# Fitting a minibinder to a mixed aromatic and polar surface

A surface that mixes aromatic rings, charged side chains and exposed backbone poses a chemical problem: a binder must cover the oily patches without stranding polar groups away from water. Our target, a Thermaceae protein annotated as dTDP-3-amino-3,4,6-trideoxy-alpha-D-glucopyranose, presents such a surface to a 78-residue minibinder.

Target sequence: MARNAYGWLYDKIYSFKDYAHEAALIREIIHSRNPGASSLLDVACGTGKHLDYLKAYYQVVGTDLDEGQLEEARKRHPDVAFYQADMRDFDLGQRFDAVTCLFSAIGHTGGVEGLGRAVASMARHLEPGGVLLIEPWLSPEVWQNGRPHAVFVDEPELKVVRMNTSRQEGRQSVLEFHYLLARPQGVEYFTEELRLFLFTHEEYMDAFRQAGLSVEFDPQGLTGRGLYVGLRS

Starting binder: MRPEPTREQLRDAGIDLIQSLLLSGAEYNPAARRRHAAEARAAIARAGWDPRDVADVLGESSPHLKSAEYQLRRVLGL

Computed backbone of the complex, before any changes:
């Protein structure tokens, strides 16, 4: 049975992700380019894990397409505004000193036209001098089909295996996740499909430029996925 | 005598290792990282190659493979 993973399960799978360190790096990158920055929009914010730490530095707002994720984010951050939005076409009616789109969420835009729309929409939410940070997904040159992978959660009352193989349909990377989820009340099996478009470096650069942003690429980024850093004049 | 690896062989090996790192959870999970690092070191050693040569070729290839170089060096302690 295919479905979206629960927000709490997502948090468990990524429990070792150092959101505090990533937030500190994000702050350093933003400060170096816009030292007066005080407001930040996190696009595709999920359950708001980065905002746990970013809200110490900025007045934050979050958006995500998935209302289930936002329900968890609102419980975590009752003092933060969250809006359901498609990153390819949205308008919150306000601007920010920084906009982030992290952990490869940009791959959900589905193609070069969608990427261009998403970057343009995010850029329209920047103040002059504002900074756009996009953490990319894999490019076609890094992608290989067919290899199996597994991620594990092993806690006293929660055991999870998430396994996948991968394939490519045109330029889409396709990850079919298979979950075994064991809790005291029983064992549950379900599947989830993730489709992330494999953009080239130049496609990202062109999207920023067409949105009117200067752009640099930091190969190290936050966790080694790289990071596109755009600046609005 | 073992023939010298081509740059293409080194690059392909690096790409294979980095995709496994990203999809195995090694990027953020210490136990996965230790397992991936052990597997990567074993694979490179079986080929008789220097892990620094694998990383260097990645970093010279493209901006996204430069990201892969940083990841590989981090995992292997280079």
């Amino acid at each position: 049975m295919a479905r979206n993973a629960y927000g709490w399960l997502y948090d468990k799978i990524y429990s070792f992700k150092d959101y505090a360190h990533e937030a500190a790096l994000i702050r350093e990158i933003i400060h170096s380019r816009n030292p007066g920055a005080s407001s930040l929009l996190d696009v595709a914010c999920g359950t708001g894990k980065h905002l746990d730490y970013l809200k110490a530095y900025y007045q934050v707002v979050g958006t995500d397409l998935d209302e289930g994720q936002l329900e968890e984010a609102r419980k975590r951050h009752p003092d933060v505004a969250f809006y359901q939005a498609d990153m390819r076409d949205f308008d919150l009616g306000q601007r920010f000193d920084a906009v982030t789109c992290l952990f490869s969420a940009i791959g959900h835009t589905g193609g070069v036209e969608g990427l261009g729309r998403a970057v343009a929409s995010m850029a329209r939410h920047l103040e002059p001098g504002g900074v756009l940070l996009i953490e990319p997904w894999l490019s076609p040159e890094v992608w290989q089909n067919g290899r199996p992978h597994a991620v594990f959660v092993d806690e006293p009352e929660l055991k999870v295996v998430r396994m996948n193989t991968s394939r490519q349909e045109g330029r889409q990377s396709v990850l079919e996740f298979h979950y075994l989820l064991a809790r005291p009340q029983g064992v549950e099996y379900f599947t989830e499909e993730l489709r992330l478009f494999l953009f080239t470096h130049e496609e990202y650069m062109d999207a920023f430029r067409q949105a009117g942003l200067s752009v640099e690429f930091d190969p190290q980024g936050l966790t080694g996925r790289g990071l596109y850093v755009g600046l609005r004049s | 005598m073992r023939p010298e690896p081509t740059r293409e062989q080194l690059r392909d090996a690096g790409i294979d290792l980095i995709q496994s790192l990203l999809l195995s959870g090694a990027e953020y999970n210490p136990a996965a990282r230790r397992r991936h690092a052990a597997e990567a070191r074993a694979a490179i050693a079986r080929a008789g190659w220097d892990p620094r040569d694998v990383a260097d070729v990645l970093g010279e290839s493209s901006p996204h493979l430069k990201s892969a170089e940083y990841q590989l060096r981090r995992v292997l302690g280079l």

All structures here, and all verdicts on whether binding rises, falls or holds, are computed rather than measured. Each mutant is made from the best design so far and compared with it.

## Helix 1, helix 4 and the loop after helix 1

Do L23Q, P63A and Q71S together leave binding intact?

Prediction: No, they impair it. Binder residue 23 trades the target's Leu175 for Trp143, Ala63 keeps the proline's partners, and Ser71 hydrogen-bonds to the target backbone at Gly224 instead of Thr223. Putting an amide among hydrophobic neighbours may be costly, but no replacement is tested alone.

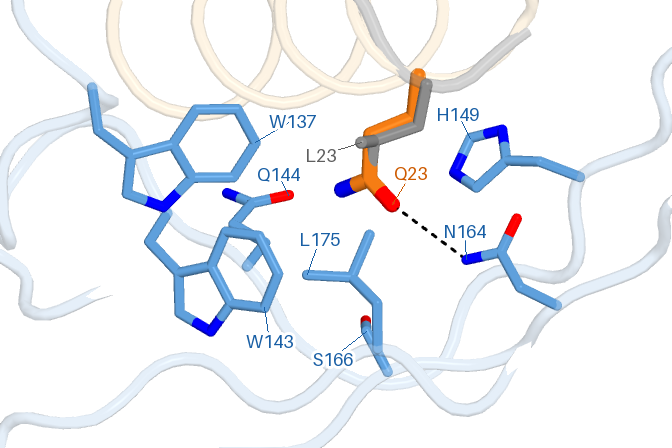
The L23Q site near Trp143, His149 and Leu175, with the old side chain gray, the new one orange and target residues blue. These views use one predicted model apiece and draw its polar contacts as dashes; only those that persist from model to model count as bonds in the text.

Does the Q19Y, S20A, E27Y mutant bind less well than the best design so far?

Prediction: Yes, less well. Tyr19 keeps the hydrogen bond to the backbone of target Gln144 and also reaches Leu138, Val142 and Arg147. Ala20 makes no lasting contact, while Tyr27 loses the salt bridge to target Arg225 and the hydrogen bond to Thr223. Broader contact at one position does not guarantee a better whole.

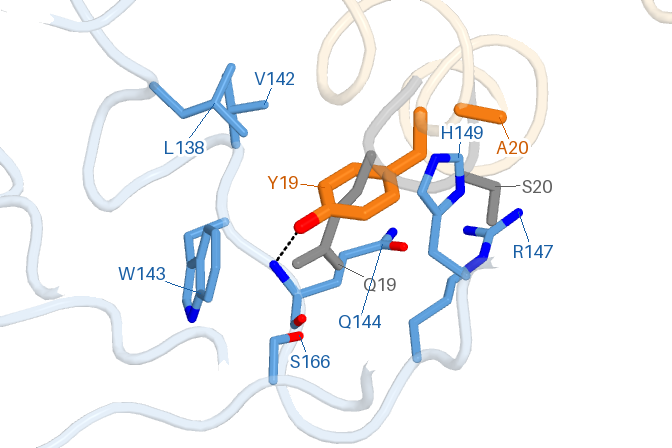
Q19Y and S20A with target Trp143, Gln144, Arg147 and His149.

Is complex formation favoured or disfavoured by H64N?

Prediction: Neither; it is about the same. The helix 4 histidine hydrogen-bonds to target Ser139 and Tyr228 and lies against His201, Tyr204 and Phe217. Asparagine gives up the ring packing but bonds to Ser139, Glu141 and the His201 backbone, which may compensate. His64 stays.

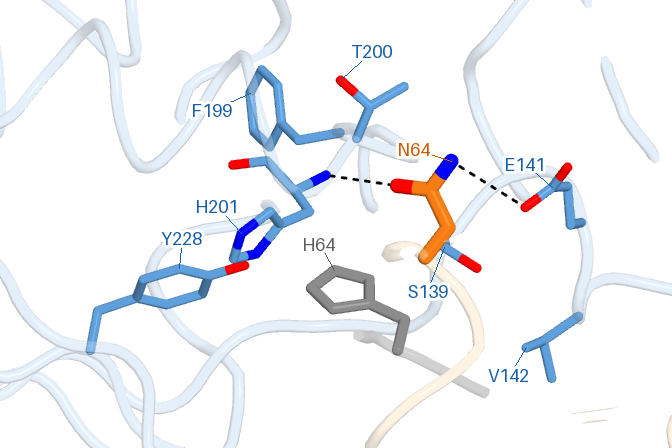
H64N with target Ser139, Glu141, His201 and Tyr228.

Tighter or looser binding after K66L?

Prediction: Neither, really. Both side chains rest on target Pro219, suggesting that this helix 4 contact needs only a stretch of hydrocarbon. Lys66 stays.

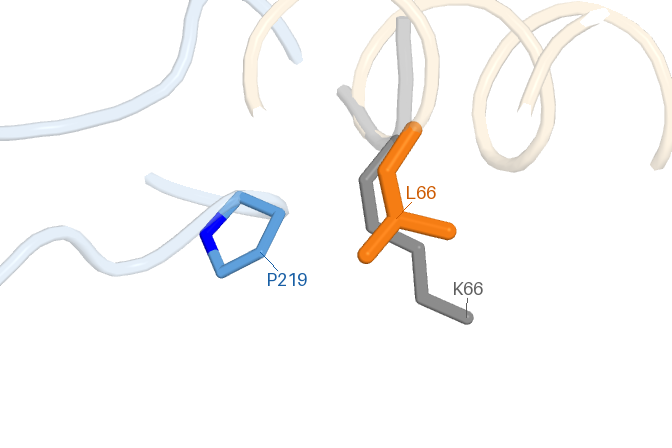
K66L beside target Pro219.

Does the E27N, L65Y, Y70V mutant enhance binding?

Prediction: No, it greatly reduces binding. The original residues meet target Thr223 and Arg225 (Glu27), Glu141 and Val142 (Leu65), and Pro219 and Gln220 (Tyr70). The mutant cannot be placed reliably on the target, so its contacts offer no explanation.

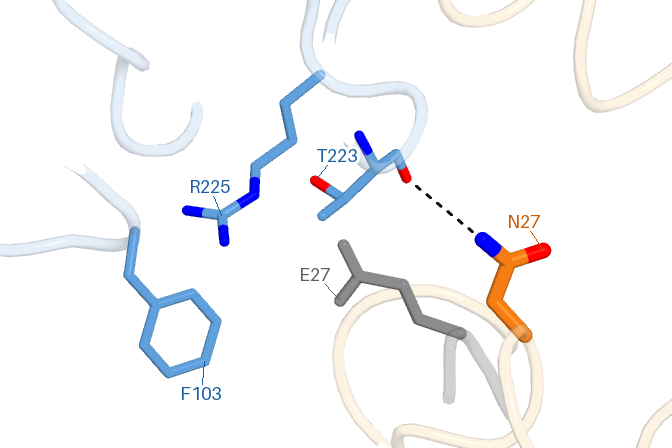
The E27N site with target Phe103, Thr223 and Arg225.

## Helical contacts with the target's loops

Does Q19R leave binding intact?

Prediction: No, it impairs binding severely. Gln19, in helix 1, lies against target Trp143 and Gln144 and bonds to the latter's backbone. The mutant docks differently, with Arg19 at target Phe16 and Asp18. A long, positive side chain may fit the original site poorly, with target Arg147 nearby.

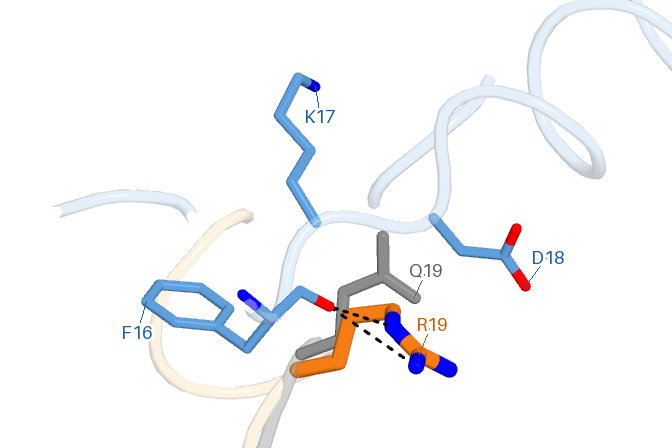
Q19R near target Phe16, Lys17 and Asp18, with the old binder laid onto the new pose.

Does the S67E mutant bind less well?

Prediction: Yes, far less well. Ser67 hydrogen-bonds to the backbone of target Pro219. Glutamate still touches that proline but loses the bond, and nearby binder Pro63 leaves target His201 and Phe217. A small hydroxyl can donate to a backbone carbonyl, whereas a bulkier carboxylate cannot, which probably matters here.

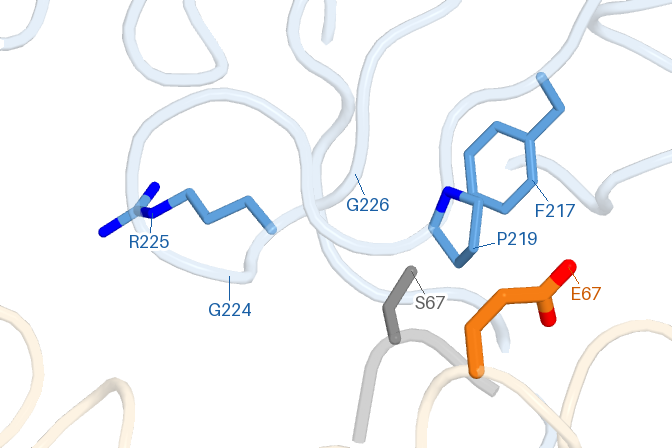
S67E with target Phe217, Pro219 and Gly224.

Is complex formation favoured or disfavoured by L65Y alone?

Prediction: Strongly disfavoured. Tyrosine touches target Glu141 and Val142 just as leucine does, and hydrogen bonds even appear elsewhere, so the contacts do not explain the drop. The ring may be too bulky. This replacement could also account for the poor showing of the earlier triple mutant containing it.

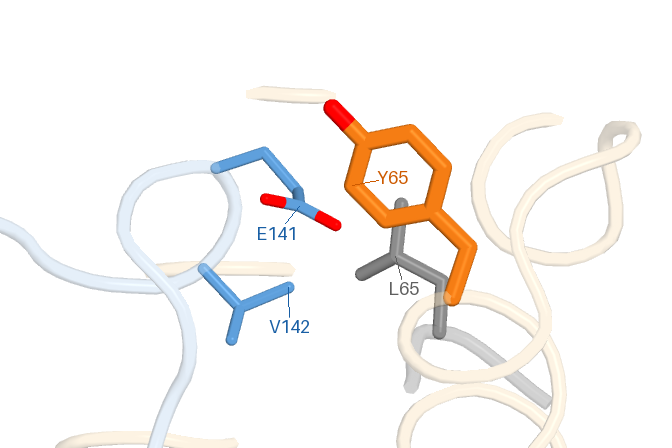
L65Y beside target Glu141 and Val142.

Tighter or looser binding after D16L?

Prediction: Looser. Asp16, in helix 1, forms a salt bridge with target Arg147, while leucine only grazes Arg147 and Gln144. A hydrocarbon side chain seems a poor match for these polar neighbours.

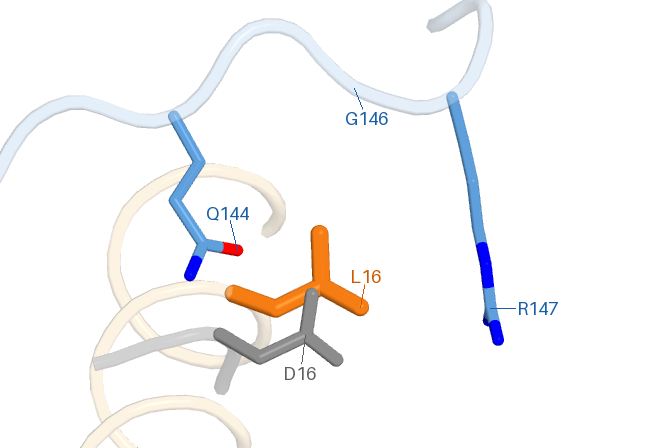
D16L with target Gln144, Gly146 and Arg147.

Does the P30A, R35K, P63Q mutant enhance binding?

Prediction: No, it reduces binding sharply. In the best design so far, Pro30 rests on target Phe16, Pro63 on His201 and Phe217, and Arg35 hardly reaches the target. No dependable arrangement emerges for the mutant. Both prolines may stiffen the starts of their helices, but the replacements cannot be separated.

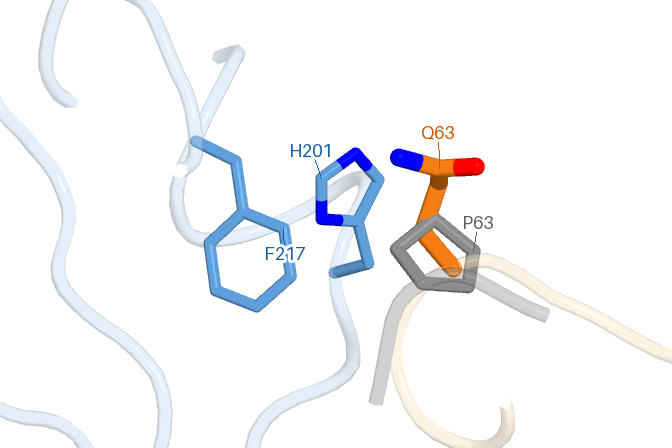
The P63Q site with target His201 and Phe217.

## The binder loop at residues 27 and 28

Does Y28R leave binding intact?

Prediction: No, it impairs binding heavily. Tyr28 nestles against target Tyr14, Phe16 and Lys17. Of these, arginine keeps only Phe16, though it adds a salt bridge to Glu22. The ion pair apparently cannot repay the lost aromatic packing.

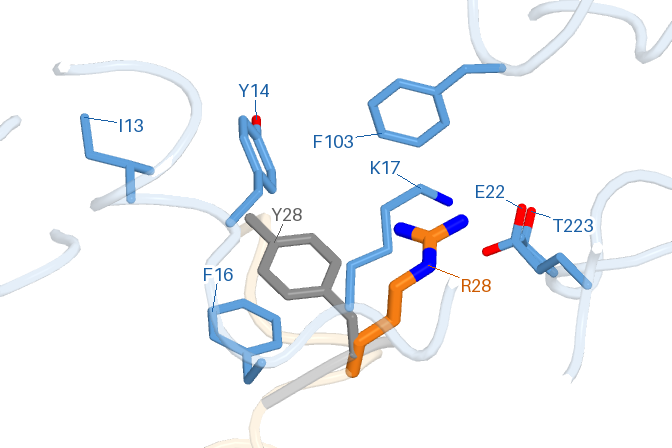
Y28R with target Tyr14, Phe16, Lys17 and Glu22.

Does the E27I mutant bind less well?

Prediction: No, about as well. Isoleucine abandons the salt bridge to target Arg225 and the hydrogen bond to Thr223, which it now merely brushes. Those polar links appear dispensable, perhaps because water competes for them or because new packing elsewhere compensates. Glu27 stays.

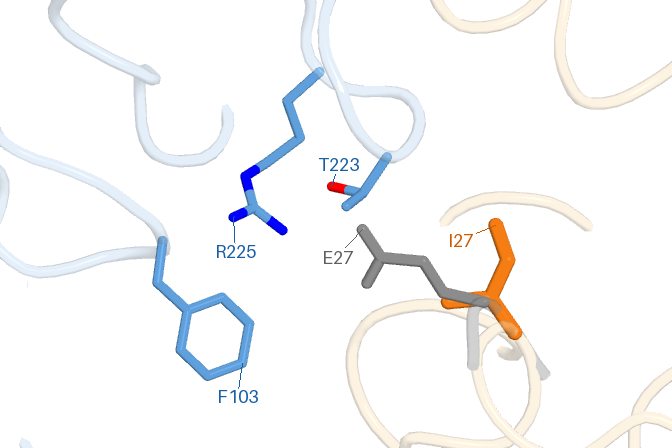
E27I with target Phe103, Thr223 and Arg225.

Is complex formation favoured or disfavoured by Y28F?

Prediction: Favoured. Phenylalanine keeps target Tyr14, Phe16 and Lys17 and adds Phe103 and Thr223. Removing the hydroxyl plausibly lets the ring settle into this aromatic cluster without burying a polar group. The mutant becomes the best design so far.

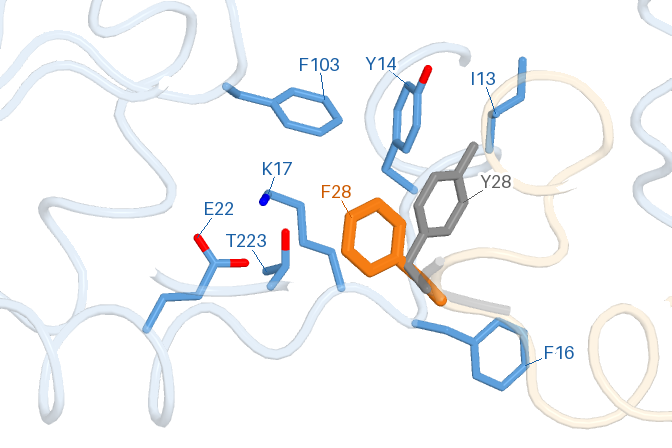
Y28F with target Tyr14, Phe16, Lys17, Phe103 and Thr223.

## Along the faces of helices 1 and 4

Tighter or looser binding after L22F, S24T and A31E?

Prediction: Tighter. In helix 1, Phe22 keeps target Leu138, adds packing against Arg225 and bonds to that arginine through its own backbone. Thr24 settles against target Val151, which serine scarcely reached. Position 31, in helix 2, has no lasting target contact before or after. Fuller packing is a plausible cause, though no single replacement can be credited. All three join Y28F.

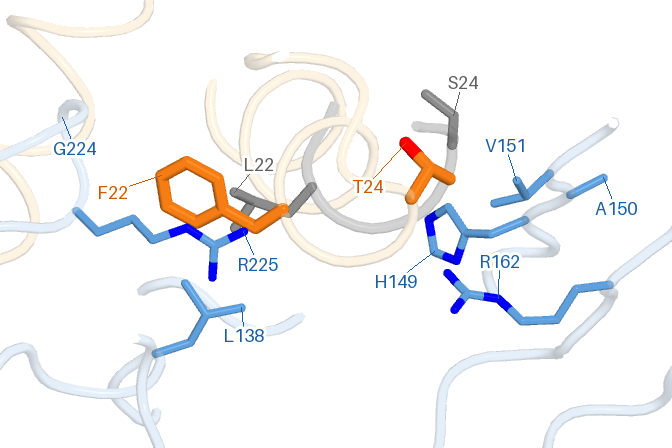
L22F and S24T with target Leu138, Val151 and Arg225.

Does the L65G mutant enhance binding?

Prediction: Yes, it enhances binding. Leu65 by now leans only on target Glu141, and glycine makes just glancing contact with Glu141 and Val142. Meanwhile binder Ile15 and Gln19 gain target Trp143, although Leu23 loses it and Phe22 loses its backbone bond. Together with the tyrosine result, this suggests that bulk at position 65 hinders the fit. Gly65 is carried forward.

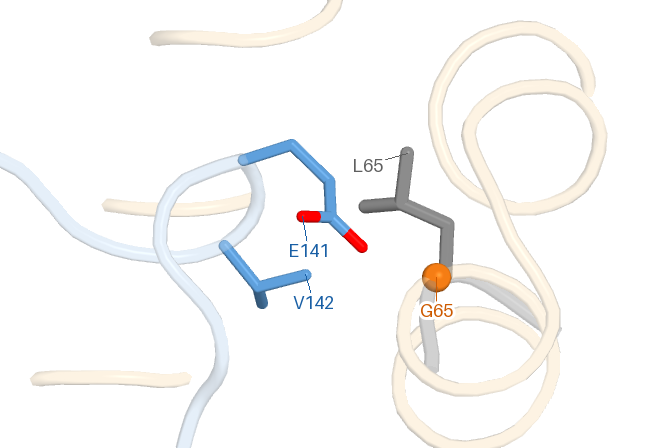
L65G beside target Glu141 and Val142.

Does D16N leave binding intact?

Prediction: Yes, essentially untouched. Asparagine loses the salt bridge but still lies against target Arg147, and binder Asp12 gains a hydrogen bond to Gln144. Since leucine fared worse, albeit in an earlier design, polarity may matter more here than charge. Asp16 stays.

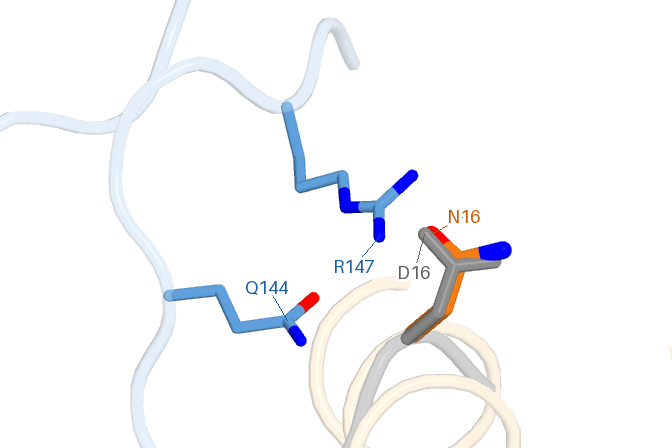
D16N with target Gln144 and Arg147.

## What this target wants

The best design overall carries L22F, S24T, Y28F, A31E and L65G. It is predicted to bind far better than the starting design, with a confidently modelled interface.

Final binder: MRPEPTREQLRDAGIDLIQSLFLTGAEFNPEARRRHAAEARAAIARAGWDPRDVADVLGESSPHGKSAEYQLRRVLGL

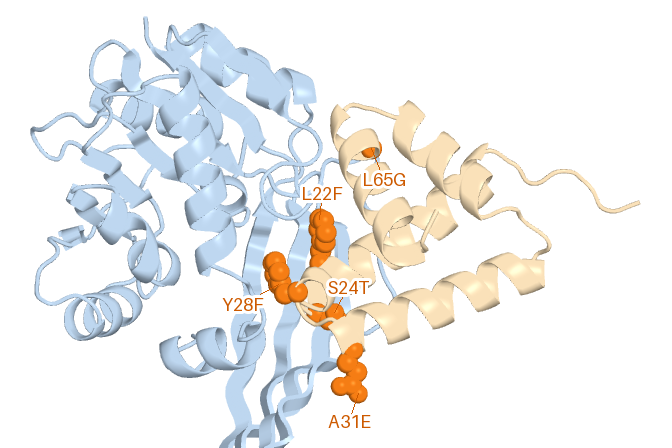
The final complex, with the target pale blue, the binder pale orange and side chains that differ from the start as orange spheres.

The predictions favour a nonpolar aromatic ring at binder position 28, among target Tyr14, Phe16 and Phe103. In helix 1 they favour Gln19 against the target's Gln144 backbone and a small polar residue at 16 facing Arg147. Phe22 and Thr24, tested only as a group with Glu31, pack on target Leu138 and Val151 respectively, with Leu23 between them meeting Trp137 and Leu175.

In helix 4, the predictions favour serine at 67 for the backbone of target Pro219, glycine at 65, and a hydrogen-bonding residue such as histidine or asparagine at 64. Positions 27 and 66 tolerate the hydrophobic residues tried there alone. They disfavour arginine at 19 or 28, glutamate at 67, tyrosine at 65 and, less severely, leucine at 16. On this surface, close fit and well-placed hydrogen bonds appear to count for more than salt bridges.